# Nanobody substitutions against an HTH cro/C1-type domain protein

The target is an HTH cro/C1-type domain-containing protein from Actinomycetes.

Target sequence: MAALLREALGGSLRRVRTDQGRTLREVSTDARVSLGYLSEIERGQKEASSELLSAICHALDVEVADLLLDVSTAMRRRTTIAEDTKVVIPPPADSAAAGRPRGTSALSAA

Starting nanobody, numbered sequentially: QVQLQESGGGLVQAGGSLRLSCTTSGRTSVIKASSWFRQAPGEEREFVGAISSRSGRPYYADSVKGRFTISRDNAKNTFYLQMNSLKTEDTAVYYCAAGLSLLGLRNTEGYDYWGQGTQVTVSS

Modelled complex:
Amino acid sequence: MAALLREALGGSLRRVRTDQGRTLREVSTDARVSLGYLSEIERGQKEASSELLSAICHALDVEVADLLLDVSTAMRRRTTIAEDTKVVIPPPADSAAAGRPRGTSALSAA
Amino acid sequence: QVQLQESGGGLVQAGGSLRLSCTTSGRTSVIKASSWFRQAPGEEREFVGAISSRSGRPYYADSVKGRFTISRDNAKNTFYLQMNSLKTEDTAVYYCAAGLSLLGLRNTEGYDYWGQGTQVTVSS
């Protein structure tokens, strides 16, 4: 649970930063956090306090609420994929459908 | 609902300048990112630049940095693309777009509202 949240949060922060074309150094300077600590947060290896998260989001010019919605969406996608990969036992041996998994065929892009 | 309308497109010689305008109307207070994309025939829409409603910070594609400038006038609900030192490679239909966040800034999926496009043609 906590590792999934840290990974989703770090991933969302990394996506926002790289999409803006900004380096770890630029954002860490603006957020007044060490480059190494920001890197660990983005990789899901450290938790950001609420104050630090707010500072990073401010440096990235995004609202915390919007970031958290992205995190929530990412966590739901991971949960849905995991549930869909619990494959039911295949049909009997003479089934013509044996080449295609029964998991979800498409994820909605959001 | 937000509506966007581009204007200012046209024909210009290489090395010249052109300024595009995008007028926004409707529920404009929800707009967090205002952007320009372009599309040449047979190509996908390409990010050109964006500006944050919150901070006014601009963002640019590498291919246009130093030549293009994004600005906005909140009193007129309008944002602009000033294009200088134009090249024939800049020939495209230019679209303005508006998004509800800065998430996905460089991707078309990050924008909820689009204009109809305006043609910019740069002749040699």
């Amino acid at each position: 649970m906590a590792a999934l949240l840290r990974e989703a949060l770090g991933g969302s922060l990394r996506r926002v930063r790289t999409d803006q074309g900004r380096t770890l150094r630029e954002v860490s300077t603006d957020a007044r956090v060490s480059l190494g600590y920001l890197s660990e947060i983005e990789r899901g290896q450290k938790e950001a306090s609420s104050e630090l998260l707010s500072a990073i989001c401010h440096a990235l010019d995004v609202e915390v609420a919007d970031l958290l919605l992205d995190v929530s969406t990412a966590m739901r996608r991971r949960t849905t994929i995991a549930e869909d990969t619990k494959v039911v036992i295949p049909p009997p041996a003479d089934s013509a459908a044996a080449g295609r998994p029964r998991g979800t065929s498409a994820l909605s892009a959001a | 609902q937000v509506q966007l309308q581009e204007s200012g497109g046209g024909l210009v010689q290489a090395g010249g300048s052109l300024r595009l305008s995008c007028t926004t109307s409707g529920r404009t207070s929800v707009i967090k990112a205002s952007s320009w994309f372009r599309q040449a025939p047979g190509e996908e829409r390409e990010f050109v630049g964006a500006i944050s409603s919150r901070s006014g910070r601009p963002y640019y594609a590498d291919s246009v940095k130093g030549r293009f400038t994004i600005s906005r006038d909140n009193a007129k609900n309008t944002f602009y693309l000033q294009m200088n030192s134009l090249k024939t490679e800049d020939t495209a239909v230019y679209y303005c777009a508006a998004g509800l966040s800065l998430l996905g800034l460089r991707n078309t999926e990050g924008y909820d509202y689009w204009g109809q496009g305006t043609q910019v043609t740069v002749s040699s």

All structures and outcomes here are computed rather than measured, so real binding may differ.

## Candidate 1

In the binder, Ser52 (CDR2) hydrogen-bonds to target Asp61, and Leu102 (CDR3) rests against the same aspartate. What does Ser52Arg + Leu102Asp do?

Prediction: Binding is expected to be greatly reduced, and the starting design remains the parent sequence. No reliable complex emerges. Arginine may be too large for the serine's space, and the new aspartate may repel target Asp61.

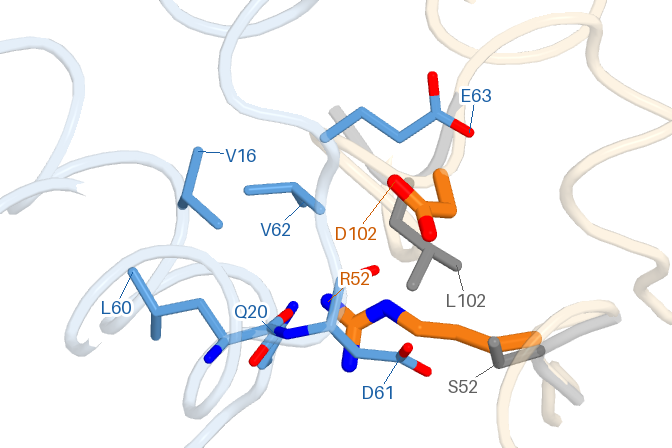
Ser52Arg + Leu102Asp near target Gln20, Asp61 and Glu63, with old side chains gray, new ones orange and target residues blue. These views use one predicted model apiece and draw its polar contacts as dashes; the description keeps to bonds found in a majority of the models.

## Candidate 2

Binder Arg54 (CDR2) grazes target His58 and Asp61 through Glu63, while binder Arg106 (CDR3) lies against target Asp19 and hydrogen-bonds with it. How does Arg54Asp + Arg106Met fare?

Prediction: It ranks far lower and is dropped. The binder cannot be placed with confidence. Removing both arginines and adding a carboxylate probably suits this acidic surface poorly.

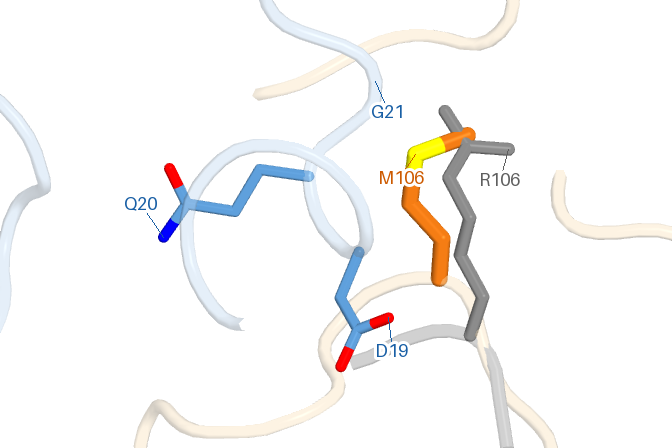
Arg106Met beside target Asp19, Gln20 and Gly21.

## Candidate 3

In CDR3, Gly104 brushes target Asp19, and Asp112 has no lasting contact with the target. What follows from Gly104Ser + Asp112Asn?

Prediction: Predicted binding is improved, and this becomes the parent sequence. Neither new residue gains a contact, but binder Leu103 now nestles against target Val62 and Leu67. Serine may steady the loop, while asparagine removes a negative charge from a binder facing an acidic site.

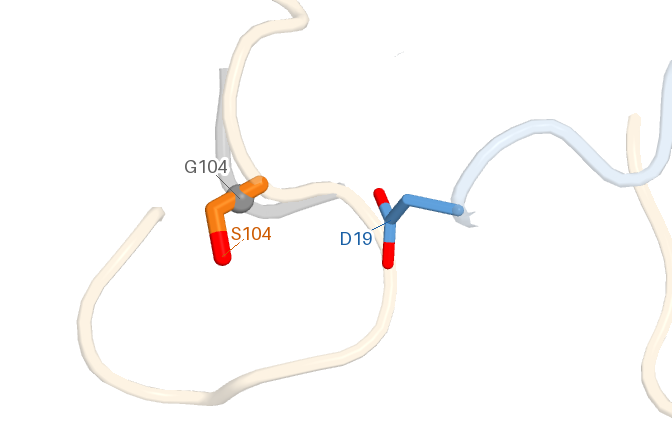
Gly104Ser beside target Asp19.

## Candidate 4

Binder Ser55 (CDR2) hydrogen-bonds to target Asp61, and binder Leu103 sits against target Val62, Asp66 and Leu67. What is the effect of Ser55Tyr + Leu103Gly?

Prediction: The pair is predicted to be very harmful and is not kept. No dependable binding arrangement is found. Glycine likely gives up the hydrophobic contact, and tyrosine may not fit where serine bonds.

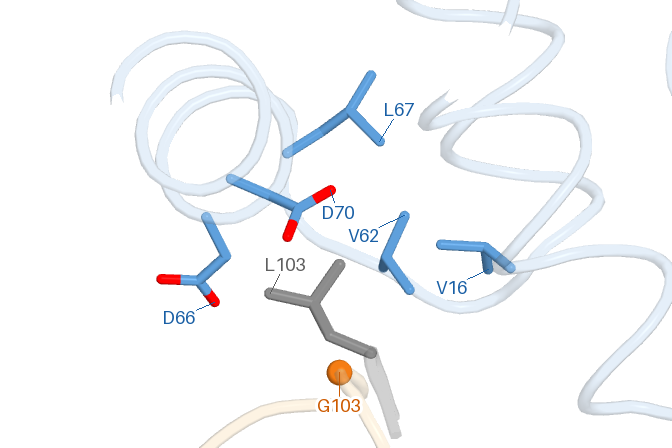
Leu103Gly with target Val16, Val62, Asp66, Leu67 and Asp70.

## Candidate 5

In CDR3, Ser104 lightly touches target Asp19, and Tyr111 has no regular target partner. How does Ser104Gly + Tyr111Gln compare?

Prediction: It ranks lower, so the parent sequence stays. Binder Leu103 loses target Leu67, and binder Leu105 loses both its backbone hydrogen bond to target Asp19 and its contact with target Gln20. Neither new residue holds the target, which suggests an indirect effect on loop shape.

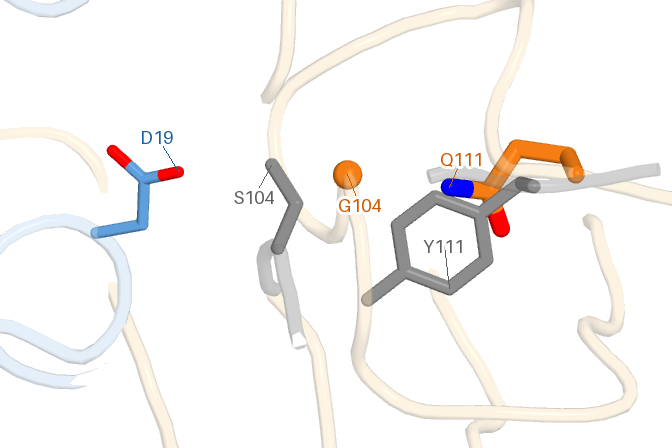
Ser104Gly + Tyr111Gln with target Asp19.

## Candidate 6

In the current parent sequence, binder Arg54 packs and hydrogen-bonds with target His58 and forms a salt bridge with Asp61. Binder Arg57 (CDR2) leans on target Arg22, despite their like charges, and pairs with target Asp30. What does Arg54Lys + Arg57Lys do?

Prediction: This candidate is expected to be a weaker binder and is set aside. Lys54 pairs with target Glu63 instead, and Lys57 keeps only its closeness to target Arg22. Charge is conserved, so arginine's reach and broad hydrogen-bonding group probably matter at one or both positions.

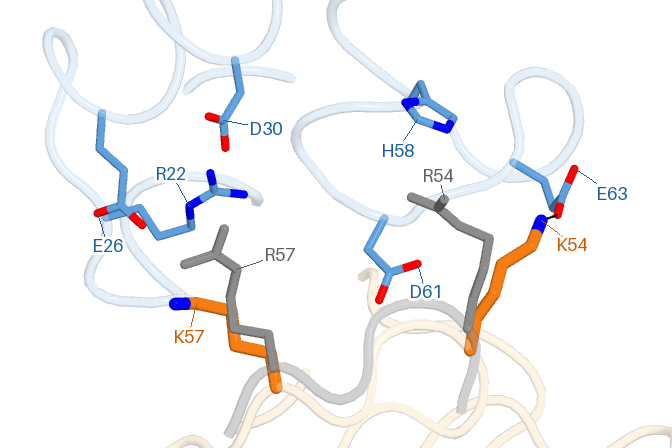
Arg54Lys + Arg57Lys with target Arg22, Asp30, His58, Asp61 and Glu63.

## Candidate 7

In CDR3, Ser101 skims target Asp66, while Leu105 contacts target Gln20 and bonds through its backbone to target Asp19. What comes of Ser101Asn + Leu105Ile?

Prediction: The pair is expected to enhance affinity and is carried forward. The binder shifts, Asn101 settles against target Asp66, and Ile105 keeps the leucine's contacts while also pressing on target Asp19. Binder Arg54 gains a salt bridge to target Glu63. The larger asparagine and beta-branched isoleucine may fit more snugly, though their effects cannot be separated.

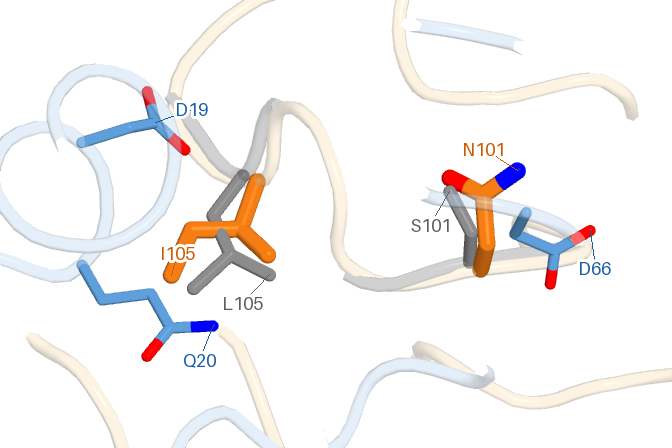
Ser101Asn + Leu105Ile with target Asp19, Gln20 and Asp66.

## Candidate 8

Binder Ala33 (CDR1) makes no sustained target contact, whereas binder Leu102 lies on target Asp61. How does Ala33Val + Leu102Gly perform?

Prediction: Predicted binding is essentially unchanged, and the parent sequence is retained. In a shifted pose, Gly102 only grazes target Gln20 and Val62. Binder Ser52 and Leu103 gain packing against target Asp61 and Val16, respectively, while binder Arg57 loses a salt bridge it had formed with target Glu26. The gains and losses may cancel.

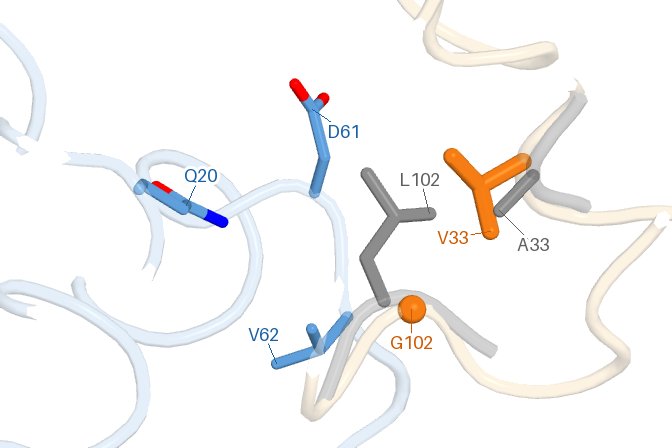
Ala33Val + Leu102Gly with target Gln20, Asp61 and Val62.

## Candidate 9

Binder Ile105 fits against target Asp19 and Gln20, and binder Tyr111 still lacks a steady target partner. What happens with Ile105Leu + Tyr111Gln?

Prediction: Predicted binding is reduced, and neither substitution is kept. Leu105 retains only the backbone bond to target Asp19, and binder Arg54 trades its salt bridge with target Glu63 for a hydrogen bond to the backbone of target His58. Lost packing may be responsible, but so may Tyr111Gln, which candidate 5 shares.

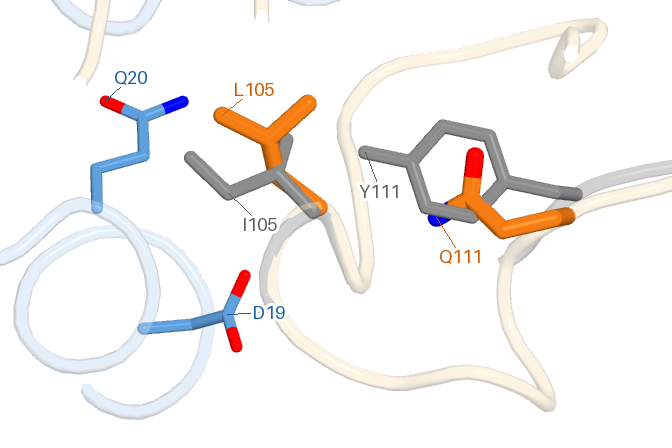
Ile105Leu + Tyr111Gln with target Asp19 and Gln20.

## Candidate 10

Binder Ile105 meets target Asp19 and Gln20, while Tyr113 in CDR3 has no persistent target contact. Where does Ile105His + Tyr113Ile rank?

Prediction: It ranks far lower and is discarded. The complex is too uncertain to interpret. A polar ring may fit poorly in place of isoleucine, or the tyrosine may support the loop.

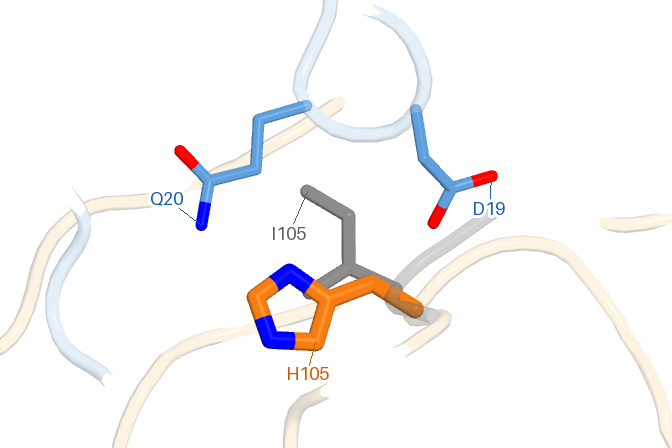
Ile105His beside target Asp19 and Gln20.

## Candidate 11

Neither Ala33 in CDR1 nor Pro58 in CDR2 consistently touches the target. What does Ala33Val + Pro58Thr bring?

Prediction: The pair is predicted to be helpful and enters the parent sequence. Neither new residue engages the target, and binder Ile105 loses its packing against target Asp19, so the contacts do not explain the gain. A change in how the loops are supported is possible.

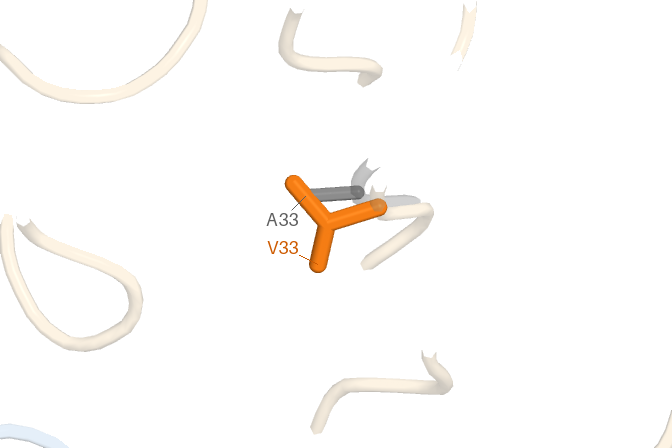
Ala33Val, with no target residue near enough to show.

## Candidate 12

Binder Ser52 hydrogen-bonds to target Asp61, and binder Arg54 engages target His58 and Asp61. How does Ser52Tyr + Arg54Asp turn out?

Prediction: A much weaker binder is expected, and the parent sequence stands. No convincing pose appears. Aspartate would put repulsion in place of the salt bridge, and tyrosine, like arginine earlier, may crowd position 52.

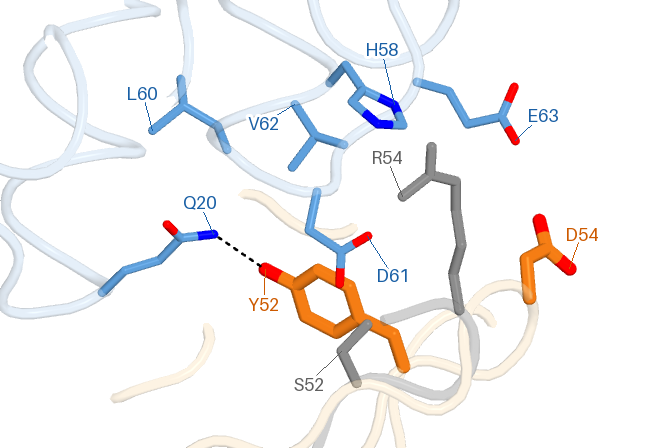
Ser52Tyr + Arg54Asp near target His58, Asp61 and Glu63.

## Candidate 13

In CDR3, Ser104 brushes target Asp19, and Asn107 hydrogen-bonds to it. What is the result of Ser104Met + Asn107Asp?

Prediction: The pair is predicted to be harmless, ranking about level, and is not adopted. Met104 still only skims target Asp19, and Asp107 loses the hydrogen bond. Position 104 seems to have spare room, and the bond may be dispensable unless methionine offsets its loss.

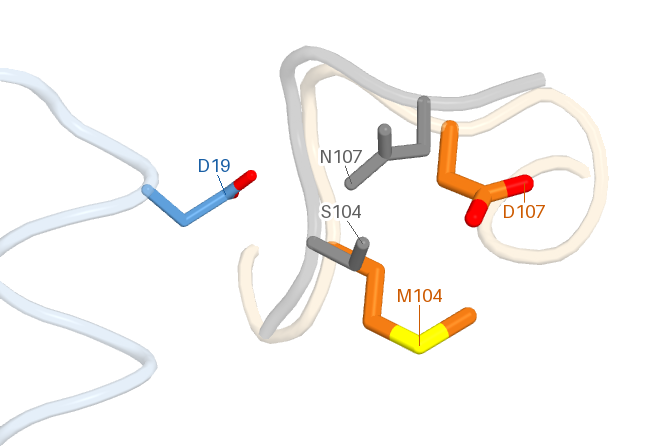
Ser104Met + Asn107Asp beside target Asp19.

## Candidate 14

Binder Arg54 holds target His58 and Asp61, while binder Ile105 touches target Gln20 and bonds through its backbone to target Asp19. What does Arg54Ala + Ile105Tyr do?

Prediction: It is expected to reduce affinity sharply and is dropped. The binder shifts, bringing its Leu103 against target Val16. Ala54 makes no lasting contact, and Tyr105 keeps target Gln20 but loses the backbone bond. Weakened polar anchoring in both loops is the likely cause.

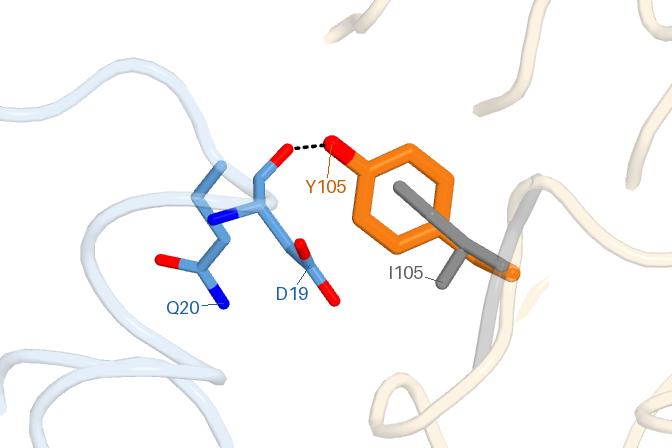
Ile105Tyr beside target Asp19 and Gln20.

## Candidate 15

Binder Tyr59 (CDR2) rests on target Gln20, and binder Arg106 packs and hydrogen-bonds with target Asp19. How does Tyr59Glu + Arg106Tyr fare?

Prediction: Predicted binding is greatly reduced, leaving the parent sequence in place. The binder finds no well-defined position. As in candidate 2, losing Arg106 while adding negative charge probably works against this acidic site, and losing the ring at 59 may contribute.

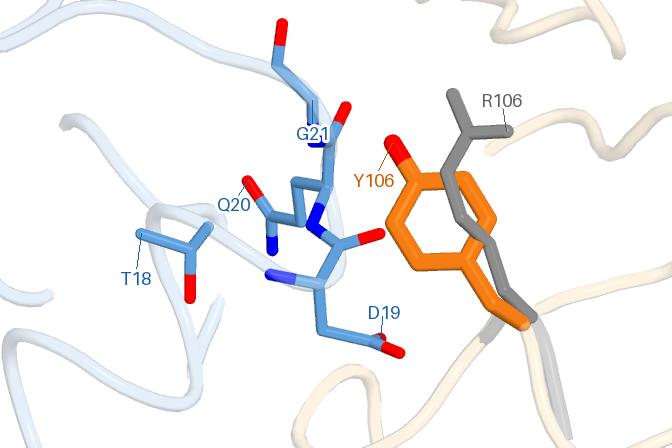
Arg106Tyr with target Thr18, Asp19, Gln20 and Gly21.

## Candidate 16

Binder Val33 has no stable target contact, and binder Ser104 lightly meets target Asp19. What follows from Val33Leu + Ser104Gly?

Prediction: The candidate ranks lower and is not kept. Contacts at both positions are unchanged and offer no explanation. Glycine may loosen CDR3, consistent with candidates 3, 5 and 13, although Leu33 could also be responsible.

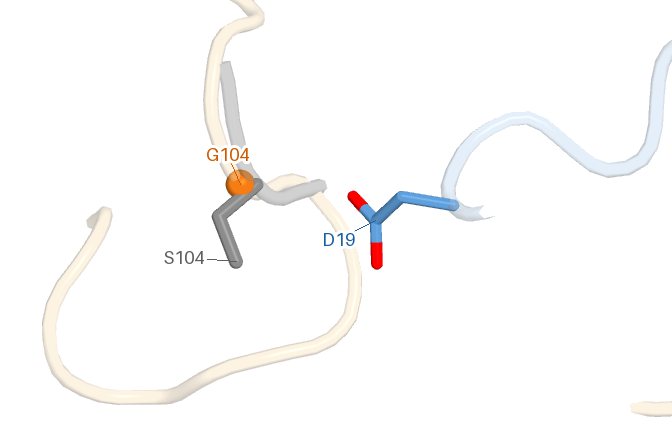
Ser104Gly beside target Asp19.

## The final design

Candidate 11 is the best overall and ranks far higher than the start. It carries Ala33Val + Pro58Thr + Ser101Asn + Gly104Ser + Leu105Ile + Asp112Asn.

Final sequence: QVQLQESGGGLVQAGGSLRLSCTTSGRTSVIKVSSWFRQAPGEEREFVGAISSRSGRTYYADSVKGRFTISRDNAKNTFYLQMNSLKTEDTAVYYCAAGLNLLSIRNTEGYNYWGQGTQVTVSS

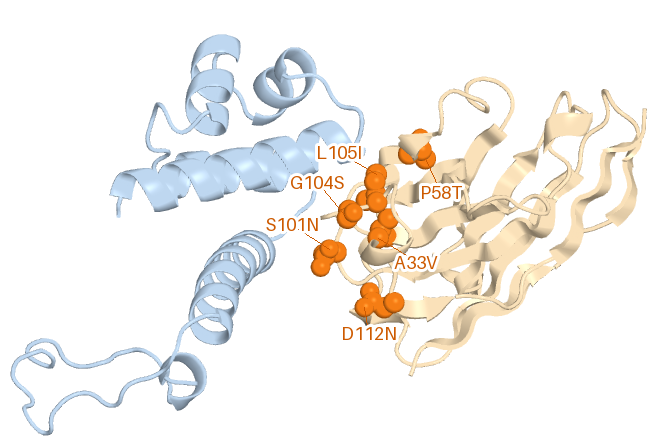
The final complex, with the target pale blue, the binder pale orange and side chains that differ from the start as orange spheres.

## What this target wants from a binder

Because substitutions come in pairs, preferences at single positions are inferences. In CDR2, the predictions favor small hydrogen-bonding side chains at 52 and 55 facing target Asp61. They also favor arginine at 54 for target His58 and Asp61, arginine at 57 for target Glu26, and tyrosine at 59 against target Gln20.

In CDR3, they favor hydrophobic Leu103 against target Val62, Asp66, Leu67 and Asp70, with aliphatic Ile105 and cationic Arg106 at target Asp19 and Gln20. Binder position 104 appears to prefer a side chain to glycine, while 102 and 107 look more tolerant despite touching the target.

The predictions disfavor acidic residues at binder positions 54 and 59, bulk at 52 or 55, rings at 105, and loss of Leu103 or the interface arginines. They also suggest caution in replacing binder Tyr111 and Tyr113, which may shape the loop without holding the target.